How does a small protein hold on to a surface that is greasy in one place and acidic right beside it? Hydrophobic side chains are best kept out of water, while carboxylates are costly to cover unless they are given a partner. Our target, a DUF2808 domain-containing protein from Cyanobacteriota, presents both: a helical stretch rich in leucine and isoleucine, and strands and loops where acids sit among nonpolar residues.

Here is the target: MEDSVVRPLVKKASIGLLATGMAIASAIGFHLAPLRAQTTPGLTIFGGPENALDYTIDFNKPYSTNARYYLEVDGDRLVRDVISMEIAYPAEFVERLGRFDVDAIELREGDYRGRGEIPVADIIWDQENHVLEIYPEEPIPAGQNFVIVLSDVRNPRRFAIHYFNLSLMFQGGVIDQYVGTWPLEVAAE

And here is the starting design, a 63-residue minibinder with three helices: SPNIPLRTLRKMAMELIFDAKAAGLSTEEFFAAGEEVMRRQSEDDRREFLKILDRFARRTHFQ

A model of the two together, with the target as the first chain:
Amino acid sequence: MEDSVVRPLVKKASIGLLATGMAIASAIGFHLAPLRAQTTPGLTIFGGPENALDYTIDFNKPYSTNARYYLEVDGDRLVRDVISMEIAYPAEFVERLGRFDVDAIELREGDYRGRGEIPVADIIWDQENHVLEIYPEEPIPAGQNFVIVLSDVRNPRRFAIHYFNLSLMFQGGVIDQYVGTWPLEVAAE
Amino acid sequence: SPNIPLRTLRKMAMELIFDAKAAGLSTEEFFAAGEEVMRRQSEDDRREFLKILDRFARRTHFQ
Repeated sequence: MEDSVVRPLVKKASIGLLATGMAIASAIGFHLAPLRAQTTPGLTIFGGPENALDYTIDFNKPYSTNARYYLEVDGDRLVRDVISMEIAYPAEFVERLGRFDVDAIELREGDYRGRGEIPVADIIWDQENHVLEIYPEEPIPAGQNFVIVLSDVRNPRRFAIHYFNLSLMFQGGVIDQYVGTWPLEVAAE
Repeated sequence: SPNIPLRTLRKMAMELIFDAKAAGLSTEEFFAAGEEVMRRQSEDDRREFLKILDRFARRTHFQ
């Protein structure tokens, strides 16, 4: 037999479970429907100054095998806690022999000089869709500056500006939100 | 074969994990929620989602 104090607490947990299930079921239908109408942002140029994100690239010679990309994300663009992120890169990056090493991707707090580690749960390189997916162990707090660090990148053979588009999924949201673009000057040395 | 893109399943799994953590769900309640979310989906989509859910739960230290 349940008492009245215990029952409300159990109902709150059960309501949370049902609300989570209903929200996720709606997200399945929502994600499936708009996927046909929405293309990967990496196929669209979002190069306006208001959308530009800061970056630094070390060892940026053509065909370098140890390039390091510091892709900064201004915390002002984090309107809620972040549960996943994806980077859409142009097909030309890999067509010109660029290559990522998913084992050498990490997240850091702050800007490109930051030393705080943000633990990562998984990194997936979806080569068919030209996307890097990054999943943190914990939600990244709203307003927090962070950096996506790509180490041991093989640069393409020639200089080009490659527009890398960032989308974030915010906790409680149902779709990715485009938040900015890095207009990377790749192989510029 | 699965109809739902894998990246959609991964994003759904992360949303469920972090919502379940915030709600204080037990491991049993969490996996029951995962089953319910996929109730109307194909067996292949459900199987793939639960595999992703289990992996991400471990990597985010859900307990």

Structures and outcomes alike come from computation, not from experiment. Each mutant is made from the best design so far, the incumbent, and compared with it. Mutations are always in the binder.

We begin in helix 1. With R10L, the modelled complex seems far more loosely bound. In the incumbent, R10 lies against the target's I124 and Y135 and forms a salt bridge with its E133. Leucine offers hydrocarbon but nothing for the acid, which may be the trouble. The mutant cannot be placed reliably on the target, so its contacts are unknown.

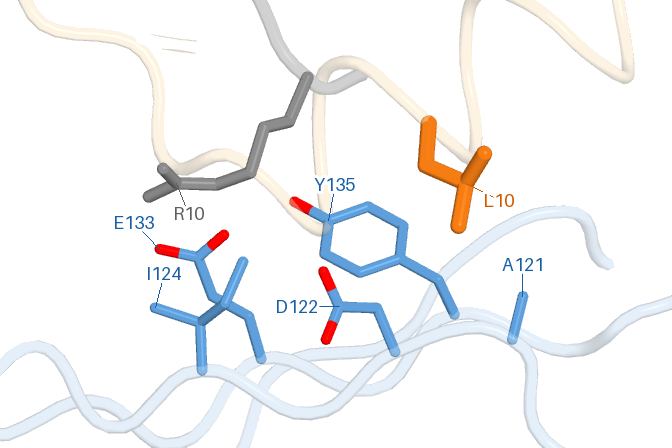
R10L laid onto the earlier design's pose, with the old side chain in gray, the new one in orange, and target residues including I124, E133 and Y135 in blue. Dashes in these pictures mark polar contacts in a single prediction; the text counts only contacts that most of the models share.

Introducing R59E into helix 3 lowers the predicted affinity. The arginine touches the target's A121, hydrogen-bonds to its backbone and pairs with the neighbouring D122. Glutamate keeps only the packing on A121, and presumably puts like charges close together. A new contact between binder E15 and target G172 does not make up for it.

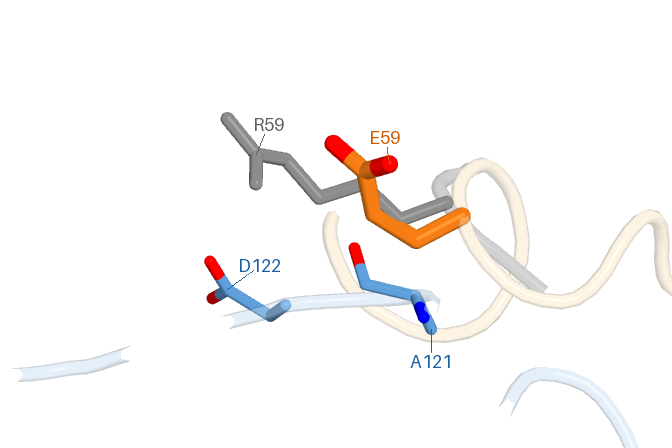
R59E beside the target's A121 and D122.

After M14F, in helix 1, the binder is expected to lose affinity relative to the incumbent. Methionine rests on the target's Y135; phenylalanine keeps that contact and also reaches I83, A121 and P136, while binder P5 leaves target L35. The contacts do not readily explain the loss. Perhaps a rigid ring fits less comfortably than a flexible chain, even though it touches more.

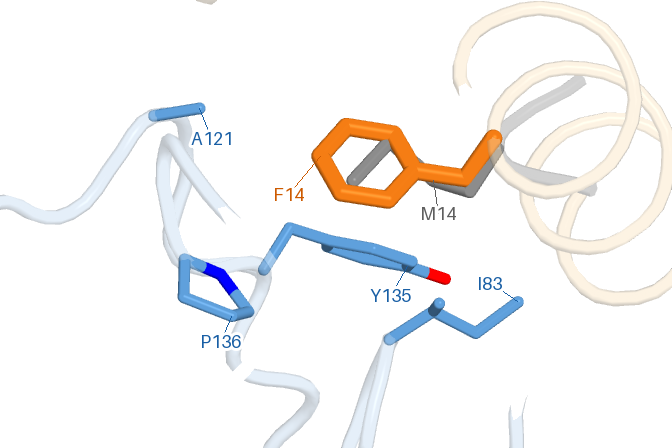
M14F among the target's I83, A121, Y135 and P136.

As far as predicted binding goes, R10Q is severely detrimental. Glutamine can donate hydrogen bonds, but it is neutral and shorter than arginine, so it cannot reproduce the salt bridge to target E133. No dependable binding geometry emerges, which suggests that polarity alone is not enough here.

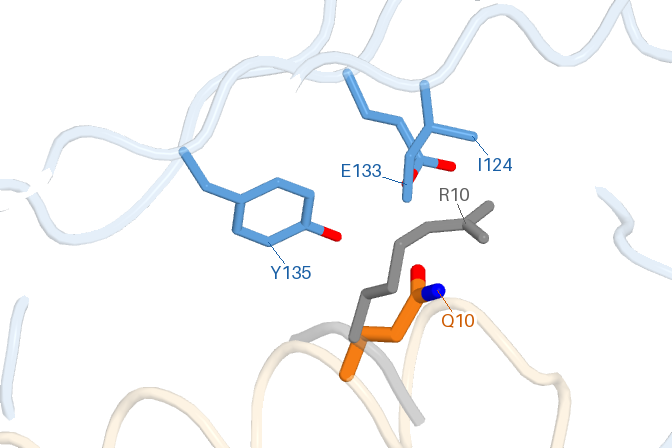
R10Q with the target's I124, E133 and Y135.

With R10K, the computed complex looks much looser, and the binder's placement is uncertain. Lysine keeps the positive charge, so charge cannot be the whole story. I infer that arginine's reach and flat guanidinium group matter, letting one side chain pair with the target's E133 while lying against I124 and Y135.

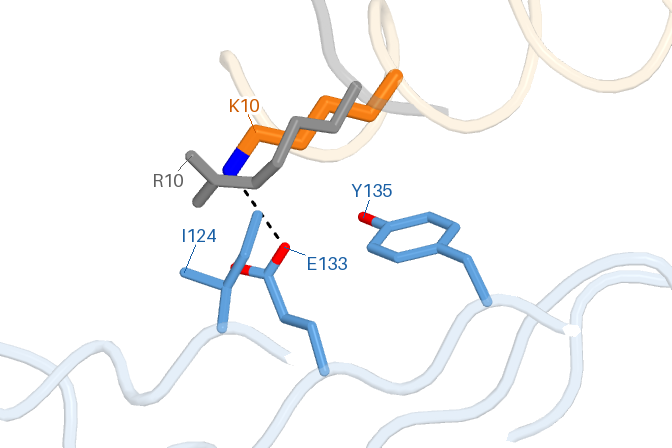
R10K near the target's I124, E133 and Y135.

Putting F56N into helix 3 sharply reduces the predicted affinity. The incumbent's phenylalanine leans on the target's D122 and Y135, the same tyrosine that binder R10 and M14 touch. We have no trustworthy pose for the mutant, but a small polar amide would probably leave that cluster poorly filled.

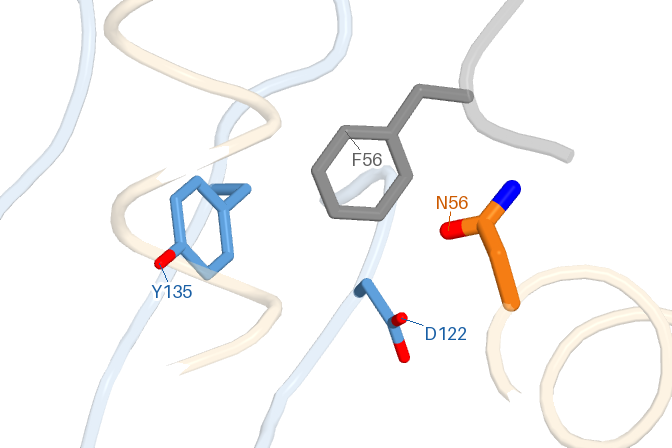
F56N laid onto the earlier design's pose, next to the target's D122 and Y135.

After R10V, we expect a large loss in affinity against the incumbent. Valine is short, branched and uncharged, with no way to pair with target E133, and the model again settles on no convincing arrangement. Neither hydrophobic, polar nor positive substitutes have stood in for this arginine.

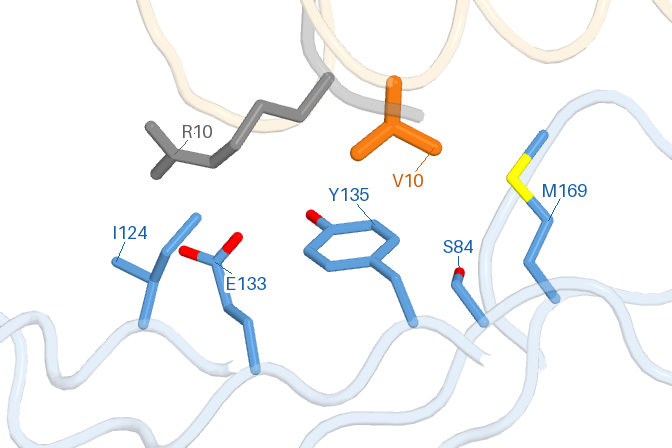
R10V laid onto the earlier design's pose, amid the target's S84, I124, E133, Y135 and M169.

For modelled binding to the target, F18M is detrimental. From helix 1, the phenylalanine covers the target's I83 and the loop residues E137, E138 and P139. Methionine lets go of E137 and adds a backbone hydrogen bond to target Q171. The binder also shifts, gaining some contacts while losing others with the target's I24, H31 and L35. The broad ring may help set how the binder sits.

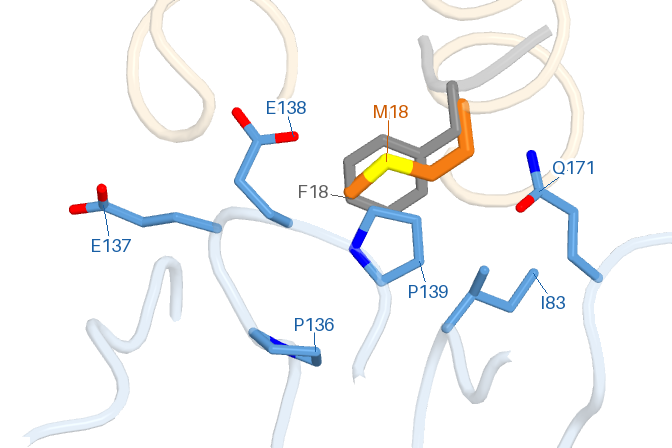
F18M with the target's I83, P136 to P139, and Q171.

With E15D, also in helix 1, the predicted complex seems about as tightly bound as before. The shorter acid still touches target I83 and hydrogen-bonds to the backbone of G172. The pose adjusts, so that binder D19 meets target I24 as binder V37 leaves it, among other exchanges. These apparently balance, and the incumbent stays.

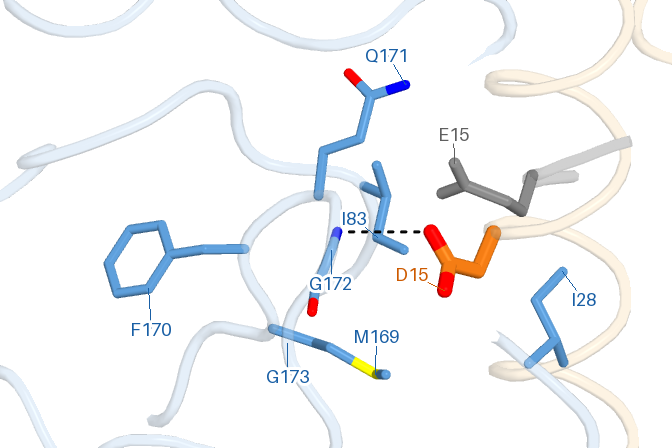
E15D beside the target's I28, I83, and M169 to G173.

Introducing T60I into helix 3 decreases the computed affinity. Isoleucine keeps threonine's contact with target E137 and adds one with A121. However, binder H61 loses its hydrogen bond to E137, and binder P5 comes off target L35. A larger, wholly nonpolar group may be a poor neighbour for that carboxylate.

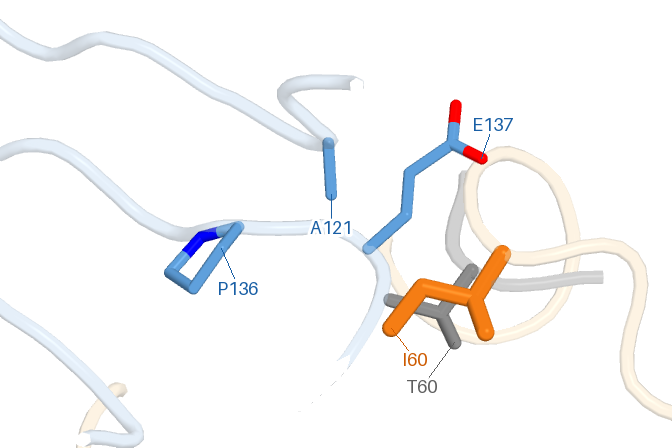
T60I near the target's A121, P136 and E137.

After H61N, in the loop following helix 3, the binder is predicted to have less affinity than the incumbent. Histidine hydrogen-bonds to target E137, whereas asparagine only grazes it. An amide can donate such a bond too, so the likely difficulty is reach or orientation.

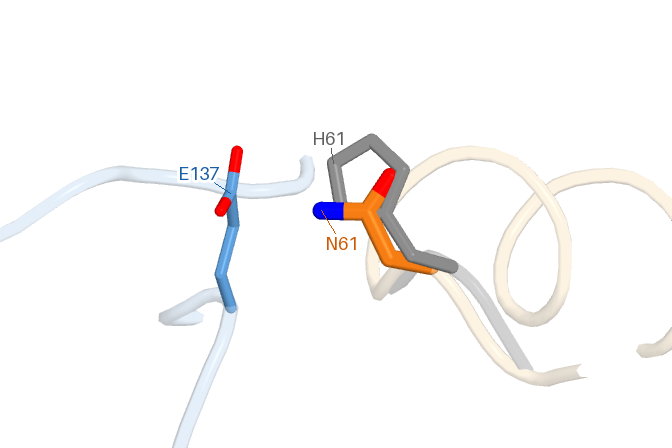
H61N with the target's E137.

As far as computed binding goes, E15N is roughly neutral. Asparagine preserves the contact with target I83 and the hydrogen bond to the backbone of G172, and adds one to G173. The pose moves, and binder P5 parts from target L35. The negative charge thus looks dispensable as long as a polar group can meet this loop. We keep the incumbent.

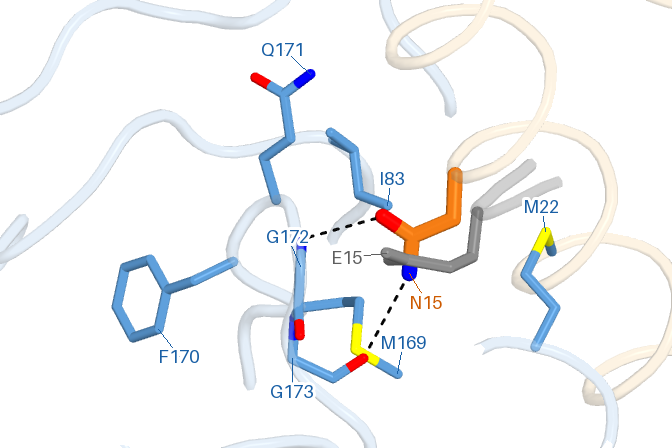
E15N alongside the target's I83 and M169 to G173.

With R7L, in helix 1, the modelled complex appears more loosely bound. Arginine forms a salt bridge with target E86, while leucine simply lies against E86 and E133. Covering acids without offering them a countercharge is a plausible cost, and new packing by binder E15 and R59 does not repay it.

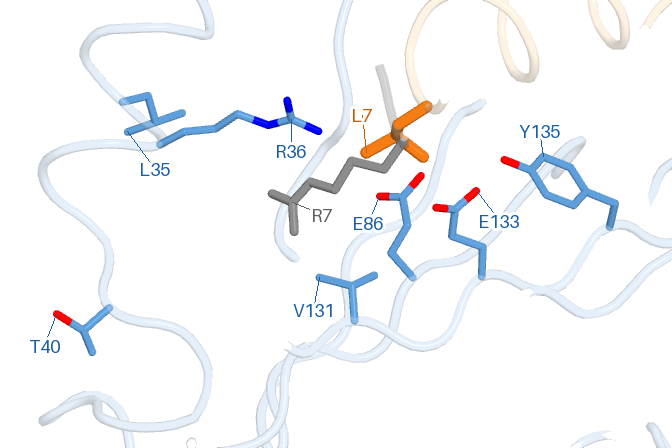
R7L among target residues including E86, E133 and Y135.

Bringing R59H into the binder weakens its predicted affinity. Histidine retains both the packing and the backbone hydrogen bond at target A121, but the salt bridge to D122 goes. The binder shifts as well, shedding contacts with the target's I24, H31 and L35. Glutamate and histidine both forfeit that bridge, which points to a role for positive charge.

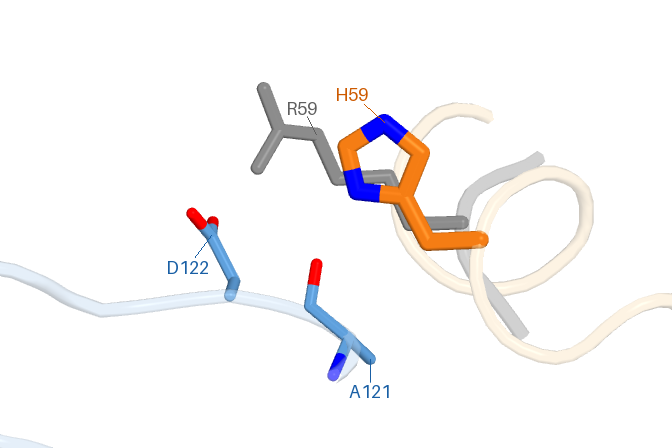
R59H next to the target's A121 and D122.

After L25A, in the loop between helices 1 and 2, the binder is expected to gain affinity over the incumbent. The leucine has no consistent contact with the target, and alanine only brushes target L17. The new contacts arise elsewhere: binder A20 meets L17, binder E15 meets target I24, and binder D19 hydrogen-bonds to target Q171. Removing bulk may let helix 1 settle more closely. This mutant becomes the incumbent.

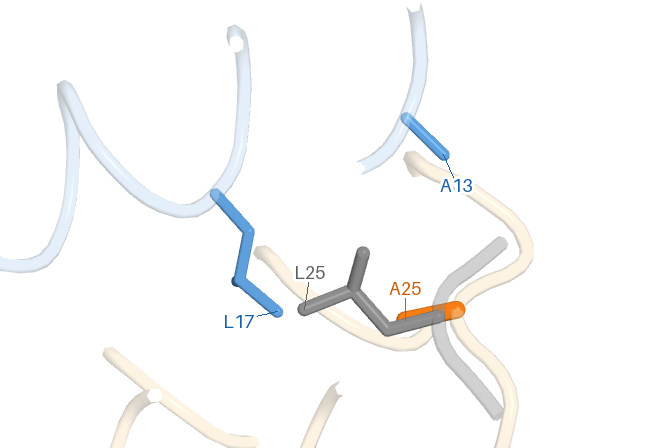
L25A with the target's A13 and L17.

In terms of predicted binding, R59K on top of L25A is about neutral. Like arginine, lysine touches target A121 and forms the salt bridge with D122, and it packs against that aspartate too. A long cation seems sufficient here, in contrast to position 10, where the same swap is so costly. The incumbent keeps its arginine.

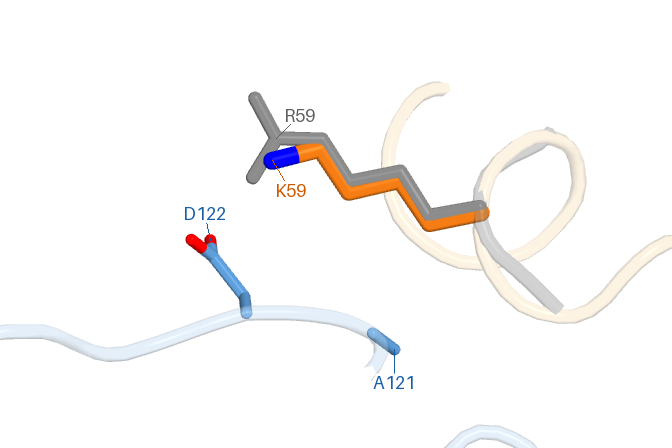
R59K beside the target's A121 and D122.

With F30L, in helix 2, the computed complex seems more tightly bound. Both side chains make only glancing contact with target L17, so the contacts do not explain the gain. Better packing within the binder is possible, but that is a guess. We carry L25A+F30L forward.

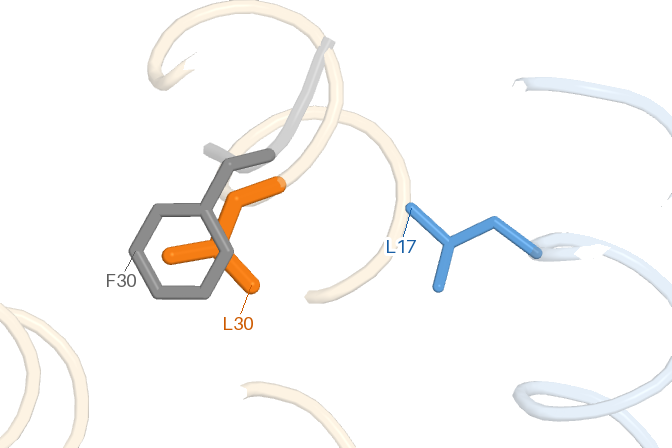
F30L near the target's L17.

Introducing K11G into helix 1 raises the predicted affinity. That may surprise you, because the lysine forms salt bridges with the target's E86 and D176 and lies on M169, while glycine scarcely reaches I83, M169 and V174. But consider binder R7, one turn away: it now pairs with target D176 and hydrogen-bonds to S84 and Y135. Removing the lysine plausibly makes room for its neighbour. The mutation is kept, even though binder D19 and H61 lose their hydrogen bonds to the target and binder V37 leaves target I24.

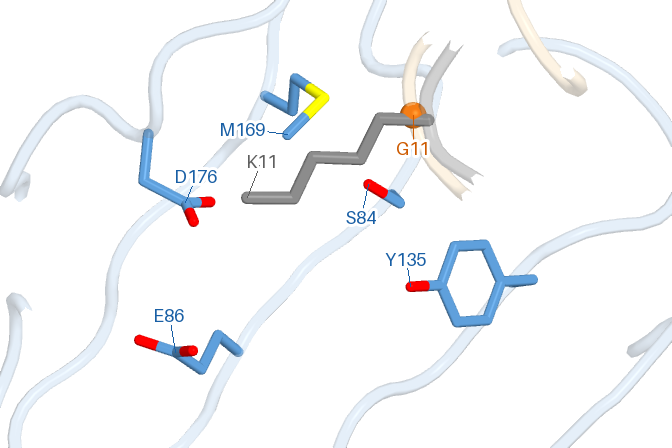
K11G amid the target's S84, E86, Y135, M169 and D176.

The best design overall is therefore L25A+F30L+K11G. It ranks far above the start, and its interface is predicted with confidence.

Here is its sequence: SPNIPLRTLRGMAMELIFDAKAAGASTEELFAAGEEVMRRQSEDDRREFLKILDRFARRTHFQ

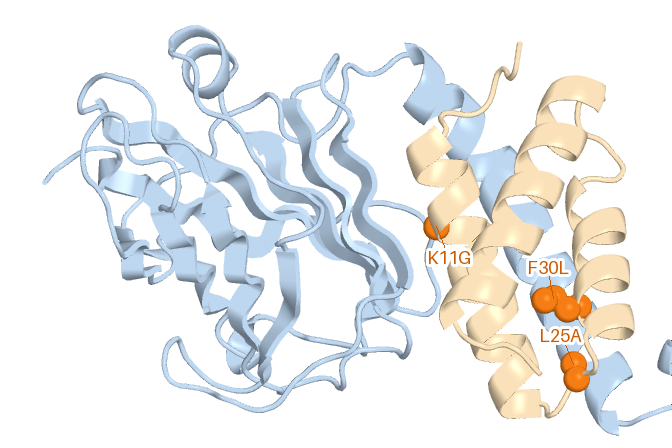
The whole final complex, with the target in pale blue, the binder in pale orange, and the side chains that differ from the start as orange spheres.

So what does this target want from a binder? The predictions favor a cluster around the target's Y135, made of arginine at binder position 10, methionine at 14 and phenylalanine at 56. R10, which also pairs with target E133, tolerates none of the replacements tried. Phenylalanine is preferred to methionine at 18, over the target's I83 and its E137 to P139 loop. On the helical side, binder I4, M12, A20, A33 and V37 supply nonpolar contacts, though none is tested by mutation.

For the target's acids, the predictions favor well-placed cations: arginine at binder position 7, and arginine or lysine at 59 for target D122, with binder K21 and R55 adding untested salt bridges. Position 15 accepts glutamate, aspartate or asparagine, each able to hydrogen-bond to the target's glycine loop. Threonine at 60 and histidine at 61 fare better than the alternatives tried, although the histidine's hydrogen bond is absent from the best design.

What the predictions discourage is swapping the arginines at 7 and 10 for hydrocarbon, removing the positive charge at 59, trading the ring at 56 for a small amide, or adding bulk at 14 and 60. And at 11, 25 and 30 they favor the smaller residues glycine, alanine and leucine, even where that means giving up a side chain's own salt bridges.